Mutating a nanobody against a DM13 domain-containing protein

The target is a DM13 domain-containing protein from Tylenchomorpha.

Target sequence: MLQSGPIKVLDTKTIEVTEFTFLSDNLPAWFMVGKEIMPNAKGHIVPIFDKINKSFNCDSLREYHNETVTLRLPDPFDIKDVFWFAIFSIPRNIPLSHIYLPYNDMQLPPDLVNLQTPQCIWRRNIA

Starting nanobody, numbered sequentially along the chain: DVQLVESGGGLVQPGGSLRLSCAASESIVSKNSMAWYRQGPGEQRELVAVIYRSGRRIYADSVKGRFTISRDNAKNMVYLLMSNLRPEDTAVYYCNRLDKGPWGQGTQVTVSS

The predicted pose of the binder on its target:
């Protein structure tokens, strides 16, 4: 099960996914963004931002049950630098869902949080 | 009420060129990011090229360097200049706003030796 309410672009760095439900069947997935015309594994993992602890989570998605999730684009990217936003399984090399982000010339609120946002790296575990 | 009329398709030999046109109703072209899609026999419609309102362009890897998307806001027109055409470019081509319906009838491009 993969559902959400509206995807909200709150500022140049922040995406909010409302009413997010994700019931994984052992399928590792991440929020990702990229510059290409279609989602692919060359995209960039978008960490989940914990507003309370001011911390970032780069792990694959856990199960979610109608929760609002706050995301921040990894440095140095912002909304104008990317074209697609997706839930993507890197090991399976498939998008589970995606939308386009045509905000490259739109006026967006500036990022007032101004925290360094990590570049999340996924590595296949090879023995 | 959005209307989109594609034209300029036809039969062409490999290596040939075509220029597709898309006439849009009202001020659709100036107010939106515009795109060309294509759909081959038995395939899903795929995004081929995008032109942002800013003029930035994005292309599918399969057409990069061979196709050029452009627009004329004053005429409410979007164009796709296709060069060095290949048999795999055979499809019905559609223009539209990004990820929106409704769709026009499209224009058939056939690349055959």
């Amino acid at each position: 099960m993969l559902q959400s309410g509206p995807i909200k672009v709150l500022d140049t760095k922040t995406i909010e996914v409302t009413e997010f439900t994700f019931l994984s069947d052992n399928l590792p997935a991440w929020f990702m963004v990229g510059k290409e015309i279609m989602p692919n594994a060359k995209g960039h993992i978008v960490p989940i931002f914990d507003k309370i602890n001011k911390s970032f989570n780069c792990d694959s998605l856990r199960e979610y049950h109608n929760e609002t999730v706050t995301l921040r684009l990894p440095d140095p990217f912002d909304i104008k630098d990317v074209f697609w936003f997706a839930i993507f399984s890197i090991p399976r090399n498939i998008p589970l869902s995606h939308i386009y982000l045509p905000y490259n010339d739109m006026q967006l609120p500036p990022d007032l949080v101004n925290l360094q946002t990590p570049q999340c790296i996924w590595r296949r575990n090879i023995a | 009420d959005v209307q989109l009329v594609e034209s300029g398709g036809g039969l062409v030999q490999p290596g040939g060129s075509l220029r597709l046109s898309c006439a849009a109703s009202e001020s659709i072209v100036s107010k939106n990011s515009m795109a060309w899609y294509r759909q081959g026999p038995g395939e899903q419609r795929e995004l081929v090229a995008v032109i942002y309102r800013s003029g930035r362009r994005i292309y599918a890897d399969s057409v990069k360097g061979r196709f050029t998307i452009s627009r004329d806001n004053a005429k409410n027109m979007v164009y796709l200049l296709m060069s060095n055409l290949r048999p795999e470019d055979t499809a019905v081509y559609y223009c539209n706003r990004l990820d929106k319906g409704p769709w026009g009838q499209g224009t058939q491009v056939t690349v055959s030796s």

Every structure here is computed, and every effect comes from comparing predicted interfaces rather than from measurement.

The first variant is Ile58Asn, in the nanobody's CDR2, where isoleucine rests against the target's Ile37 and Phe83. The result is probably a worse binder, and the starting sequence remains the working design. No reliable binding arrangement emerges, so we can only infer that, in this setting, the polar amide fails to make up for the lost hydrophobic contact.

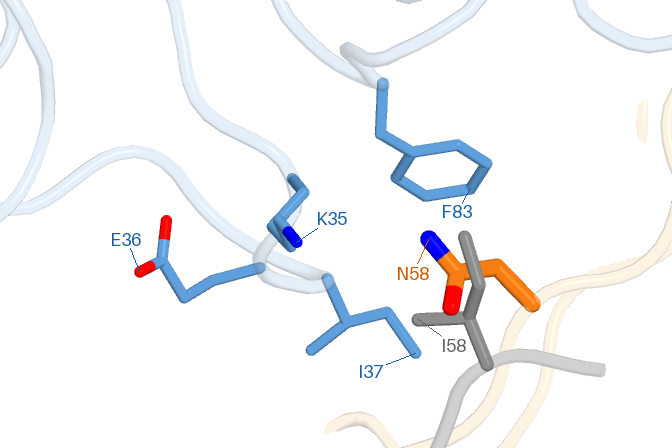
Ile58Asn near Lys35, Glu36, Ile37 and Phe83, with the old side chain gray, the new one orange and target residues blue. In every panel, a dashed line is a polar contact in that particular model; the text goes by what most predictions agree on, which may be fewer bonds.

Leu98Lys changes a CDR3 leucine that touches the target's Phe83, Tyr100 and Pro102. In silico, affinity falls far below that of the working design, and the mutation is dropped. Again the nanobody cannot be placed with confidence. A charge is probably costly among these three rings.

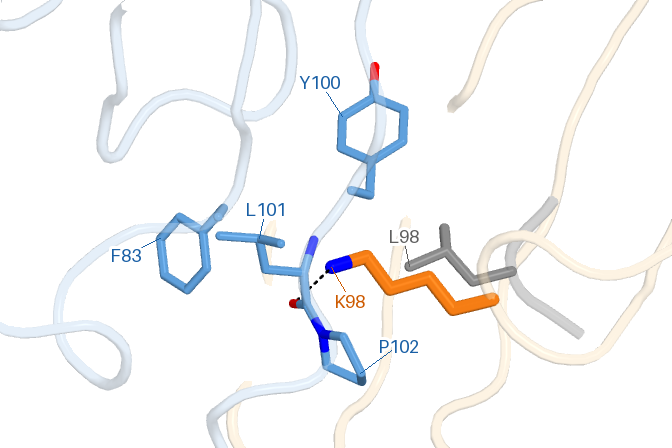
Leu98Lys with target residues Phe83, Tyr100 and Pro102.

In Ser54Tyr + Asp99Ser, the original CDR2 serine hydrogen-bonds to the target's Asn104 and, through backbone, to Asp105, while the CDR3 aspartate leans on target Tyr100. Set against the working design, the pair is predicted to be equivalent, and it is not kept. Neither replacement holds a lasting contact, suggesting that the old interactions contribute little at this stage.

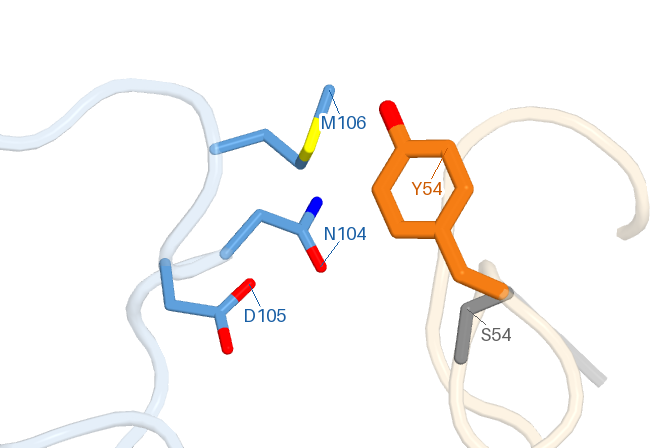
Ser54Tyr with target residues Asn104, Asp105 and Met106.

Tyr52Leu replaces a CDR2 ring lying against the target's Phe83 and Asn104. This is probably a better binder, and it becomes the working design. The leucine only grazes target Phe83, Asn104 and Asp105, so its contacts do not explain the gain. Perhaps tyrosine is an awkward shape for the site.

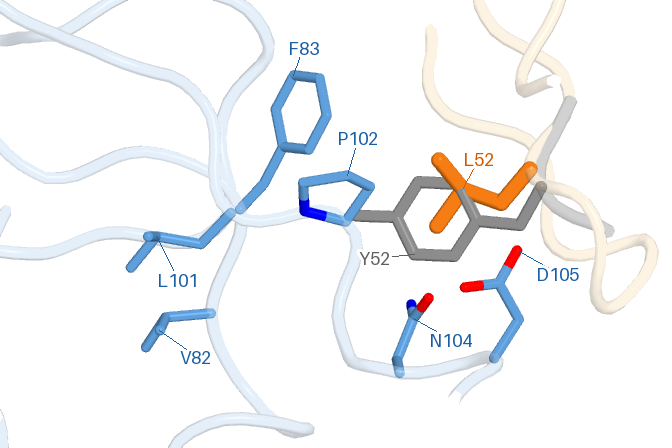
Tyr52Leu with target residues Phe83, Pro102, Asn104 and Asp105.

Arg53Ile + Ile58Asn alters two CDR2 residues. The arginine makes a salt bridge and a backbone hydrogen bond with target Asp105, and the isoleucine touches target Ile37 and Phe83. Computed affinity improves greatly over the working design, and both mutations are carried forward.

The nanobody now sits differently. Its Ile53 has no stable contact, while Asn58 retains the isoleucine's partners and bonds to the backbone of target Lys35. Its Leu52 settles against target Phe83 and Tyr100, and its Arg56 bonds to the backbone of target Val82. In exchange, nanobody Leu47 leaves target Tyr100, and nanobody Leu98 leaves target Phe83. Since Ile58Asn alone was unfavorable in the starting sequence, its value seems to depend on the changes at 52, 53 or both.

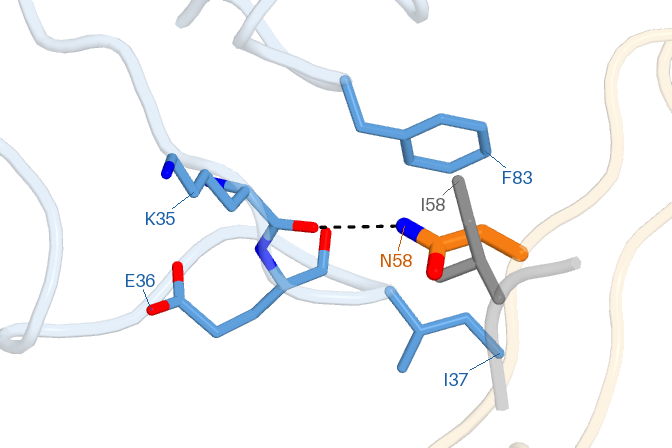
Ile58Asn with target residues Lys35, Glu36, Ile37 and Phe83.

Val50Pro + Tyr59Asn also lies in CDR2, where the valine contacts target Ile37 and Phe83 and the tyrosine brushes Ile37. Prediction rates the variant level with the working design, which is retained. The contacts stay the same, so proline can apparently supply the small nonpolar surface that valine did.

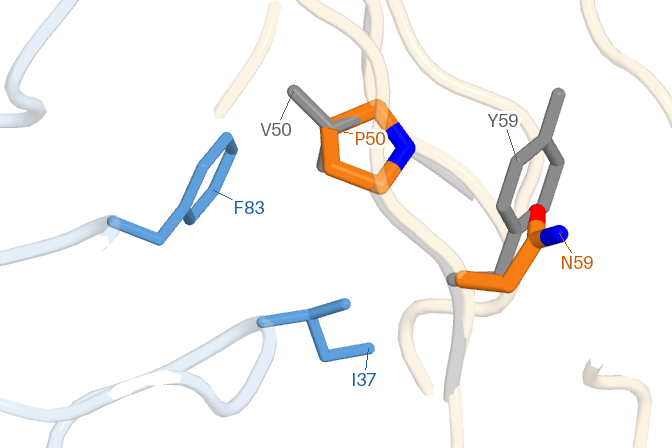
Val50Pro + Tyr59Asn with target residues Ile37 and Phe83.

Lys100Gly removes a CDR3 side chain with no persistent target contact. It is probably a neutral change and is not adopted. Glycine makes no contact either, as fits a position outside the interface. The neighboring Asp99 slips off target Tyr100 at no evident cost.

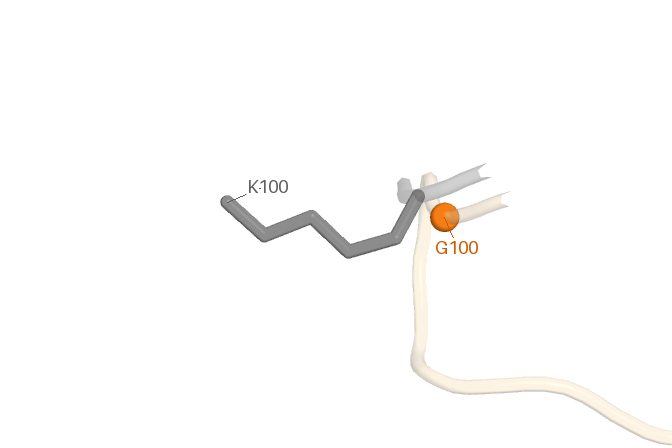
Lys100Gly, with no target residue near enough to draw.

Ile28Thr + Arg57Thr changes a CDR1 residue and a CDR2 residue, neither regularly touching the target. In silico, affinity rises, and this becomes the working design. The nanobody's Thr28 stays clear and its Thr57 just reaches target Phe83. These contacts do not account for the gain, and neither mutation can be credited separately.

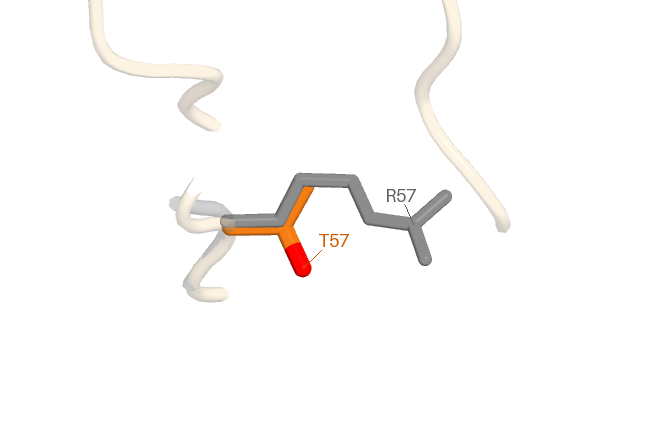
Arg57Thr, with no target residue in drawing range.

Asp99Ser is now tested alone. In the current working design, the aspartate hydrogen-bonds to the target's His98 and Tyr100 and rests against the latter. The comparison predicts much weaker binding, so aspartate stays. Serine loses these contacts, although nanobody Arg56 gains a bond to the backbone of target Lys80. The earlier tolerance of serine probably reflects an aspartate that had not yet formed its hydrogen bonds.

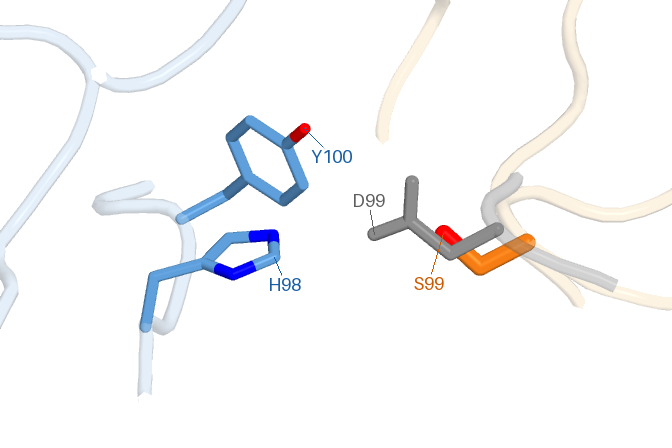
Asp99Ser with target residues His98 and Tyr100.

Arg56Gly + Tyr59His comes next. This CDR2 arginine bonds to the backbone of target Val82 and Leu101 and lies along Phe83, Pro102 and Asn104, while the tyrosine skims target Ile37. The variant is probably a far worse binder and is discarded. Glycine only brushes target Asn104, histidine behaves like the tyrosine, and nanobody Asp99 loses hold of target Tyr100. Removing the arginine is the likelier cause, though it is not isolated.

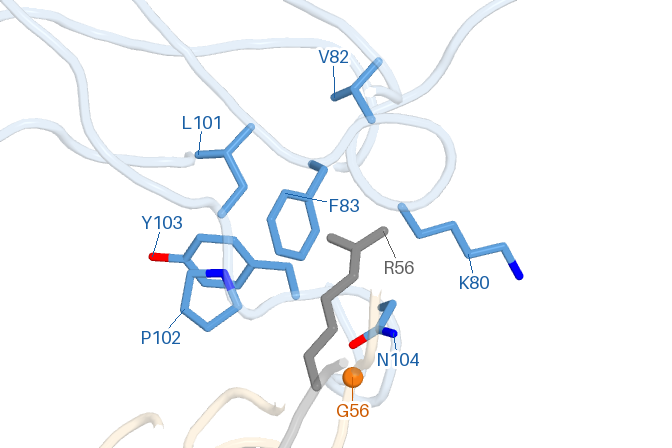
Arg56Gly with target residues Val82, Phe83, Leu101, Pro102 and Asn104.

Leu52Val shortens a side chain that now meets the target's Phe83, Tyr100 and Pro102. Modelled affinity declines sharply relative to the working design, so leucine remains. Valine reaches only Phe83 and seems too short to span the patch. Nanobody Asp99 also loses its bond to target Tyr100, while nanobody Arg56 picks one up with the backbone of target Lys80.

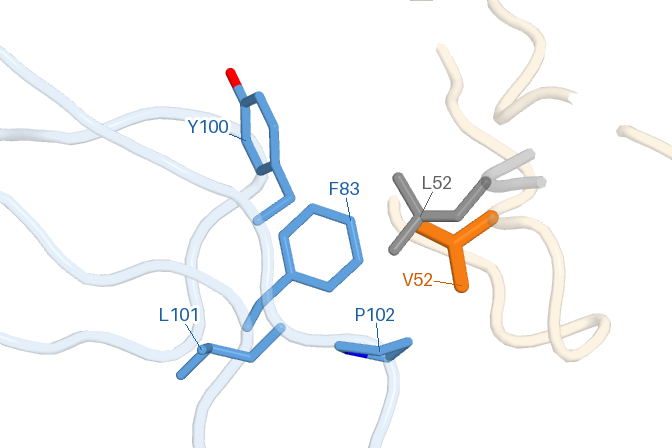
Leu52Val with target residues Phe83, Tyr100 and Pro102.

Leu98Tyr enlarges the CDR3 residue resting on target Tyr100. Against the working design, the prediction is far worse, and the mutation is rejected. The new ring touches target Met38, His98 and Tyr100 and hydrogen-bonds to the last two. Nanobody Leu47 and Ser54 gain contacts too, but Asp99 loses its bonds to those same two target residues. The tyrosine appears to displace a more valuable interaction, so extra contacts need not help.

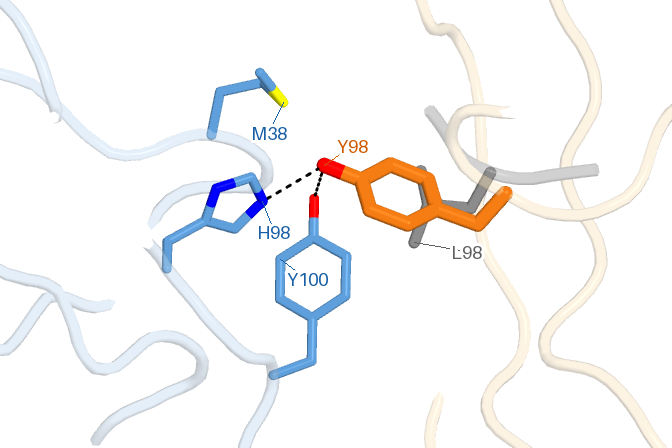
Leu98Tyr with target residues Met38, His98 and Tyr100.

Arg56Tyr puts a ring in place of the arginine that bonds to the backbone of target Val82 and Leu101. This is probably a much poorer binder and is not kept. Tyrosine touches target Phe83 and Tyr103 but makes neither bond, presumably lacking arginine's flexibility and multiple hydrogen-bond donors. Nanobody Asn58 also loses a bond to the backbone of target Glu36, and nanobody Asp99 no longer rests on target Tyr100.

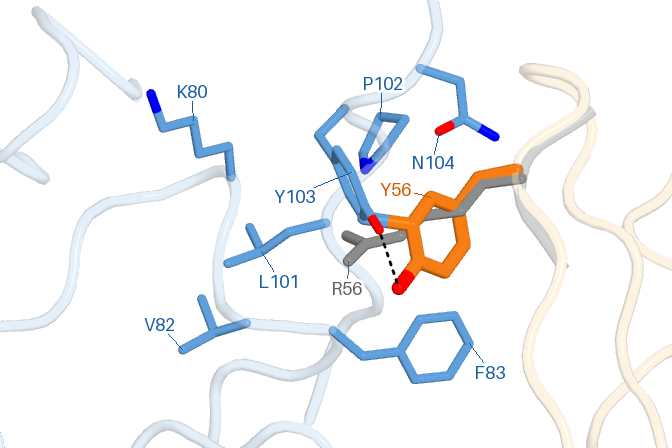
Arg56Tyr with target residues Val82, Phe83, Leu101 and Tyr103.

Leu52Phe + Asp99Met replaces the leucine against target Phe83, Tyr100 and Pro102, and the aspartate bonded to target His98 and Tyr100. In silico, affinity drops steeply, and the working design stands. Phenylalanine keeps the leucine's partners, while methionine touches Tyr100 without either hydrogen bond. Those missing bonds could explain the drop, though the larger ring may contribute, and nanobody Arg56 parts from target Asn104.

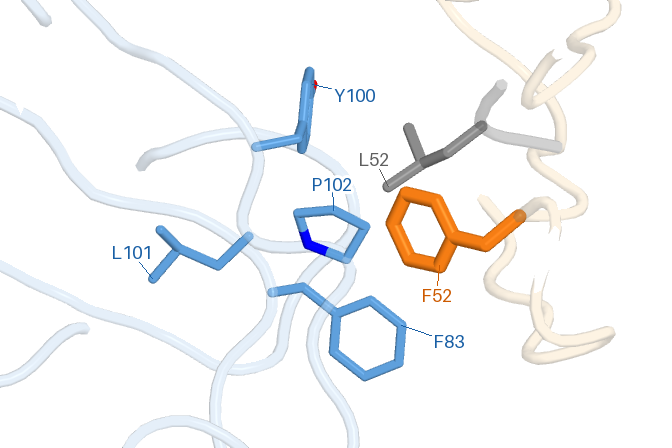
Leu52Phe with target residues Phe83, Tyr100 and Pro102.

Leu52Ile + Leu98Phe changes both nanobody leucines flanking target Tyr100. The pair is predicted to bind far less well than the working design and is set aside. Isoleucine preserves the contacts at 52, and phenylalanine adds target Met38. However, nanobody Asp99 loses both hydrogen bonds, and nanobody Arg56 leaves target Pro102. The resemblance to Leu98Tyr suggests that a ring at 98 crowds the aspartate, without ruling out a cost from isoleucine.

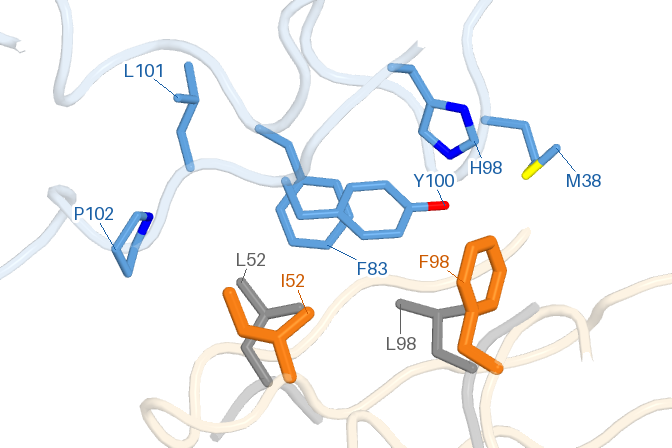
Leu52Ile + Leu98Phe with target residues Met38, Phe83, His98, Tyr100 and Pro102.

Val50Ala + Arg56Leu trims the valine touching target Ile37 and Phe83 and replaces the arginine bonded to the target backbone. It is probably a much worse binder, and neither mutation is retained. Alanine reaches only Ile37, while leucine touches target Phe83 and Asn104 but cannot hydrogen-bond through its side chain. Both losses may matter.

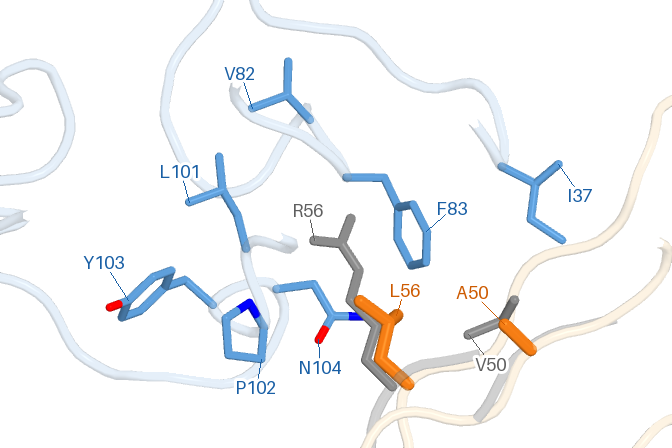
Val50Ala + Arg56Leu with target residues Ile37, Val82, Phe83, Leu101 and Asn104.

Arg56Leu + Asp99Gly removes the side chains bonding to target Val82 and Leu101 and to target His98 and Tyr100, respectively. Computed affinity sinks far below the working design's, so both are left as they were. Leucine keeps the arginine's contacts with target Phe83, Pro102 and Asn104, but glycine holds nothing, and nanobody Asn58 loses its bond to target Glu36. Nonpolar contact apparently cannot replace this hydrogen-bond network.

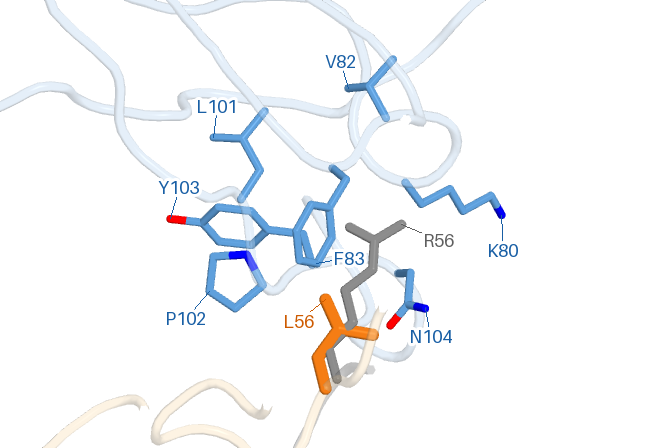
Arg56Leu with target residues Val82, Phe83, Leu101, Pro102 and Asn104.

In Leu52Glu + Asn58Ser, the leucine lies against target Phe83, Tyr100 and Pro102, and the asparagine bonds to the backbone of target Lys35 and Glu36. Compared with the working design, the forecast is far worse, and the pair is dropped. No dependable complex is predicted. Glutamate would put a charge on a hydrophobic patch, and serine may be too short for the bonds, but their effects cannot be separated.

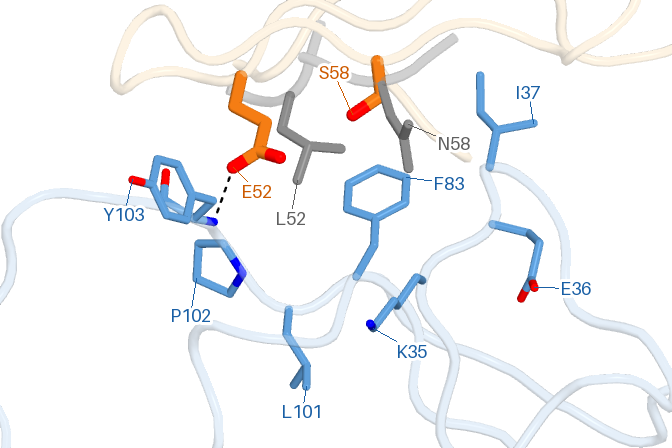
Leu52Glu + Asn58Ser with target residues Lys35, Glu36, Ile37, Phe83 and Pro102.

Asn58Ile restores the starting residue in place of the asparagine bonded to target Lys35 and Glu36. This is probably a far weaker binder, so asparagine stays. Isoleucine still touches target Ile37 and Phe83, but the bonds vanish and the nanobody repositions. Its Leu47, Ala60 and Leu98 regain starting contacts, while its Leu52 leaves target Phe83 and Tyr100 and its Arg56 releases target Val82. This reverses much of the earlier rearrangement, suggesting that Asn58 holds the nanobody in its favored orientation.

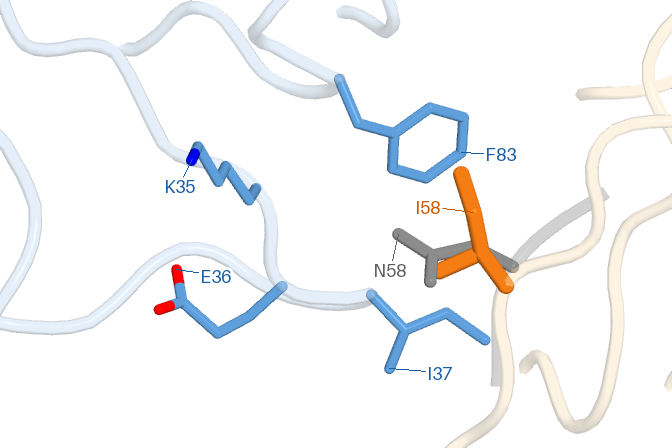
Asn58Ile with target residues Lys35, Glu36, Ile37 and Phe83.

The best design overall is therefore Ile28Thr + Tyr52Leu + Arg53Ile + Arg57Thr + Ile58Asn. It has a confidently modelled interface and is predicted to bind far better than the starting nanobody.

Final sequence: DVQLVESGGGLVQPGGSLRLSCAASESTVSKNSMAWYRQGPGEQRELVAVILISGRTNYADSVKGRFTISRDNAKNMVYLLMSNLRPEDTAVYYCNRLDKGPWGQGTQVTVSS

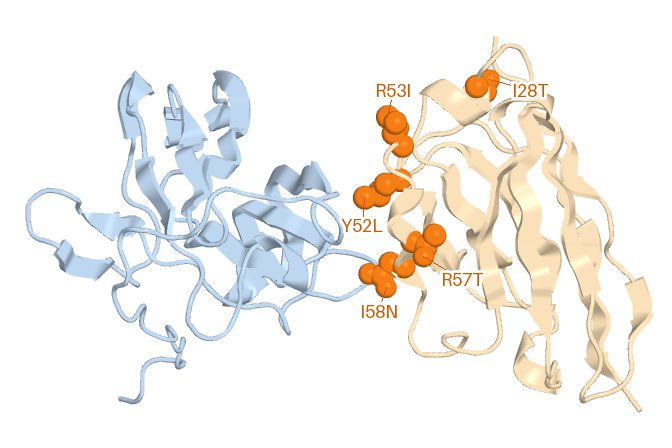
The final complex, with the target pale blue, the nanobody pale orange and side chains that differ from the start as orange spheres.

For this target, the predictions favor modest nonpolar side chains over the patch formed by its Ile37, Phe83, Tyr100 and Pro102. The nanobody supplies these with framework Leu47, valine at 50 (proline appears tolerated), and leucines at 52 and 98. Three polar anchors complete the interface: Arg56 to the backbone of target Val82 and Leu101, Asn58 to the backbone of target Lys35 and Glu36, and Asp99 to target His98 and Tyr100.

The predictions disfavor charge on the hydrophobic patch, a shorter side chain at nanobody position 52, aromatic rings at 98, and trading an established anchor's hydrogen bonds for nonpolar contact. Those anchors depend on how the nanobody sits, so a mutation judged in one design needs judging again once its neighbors change.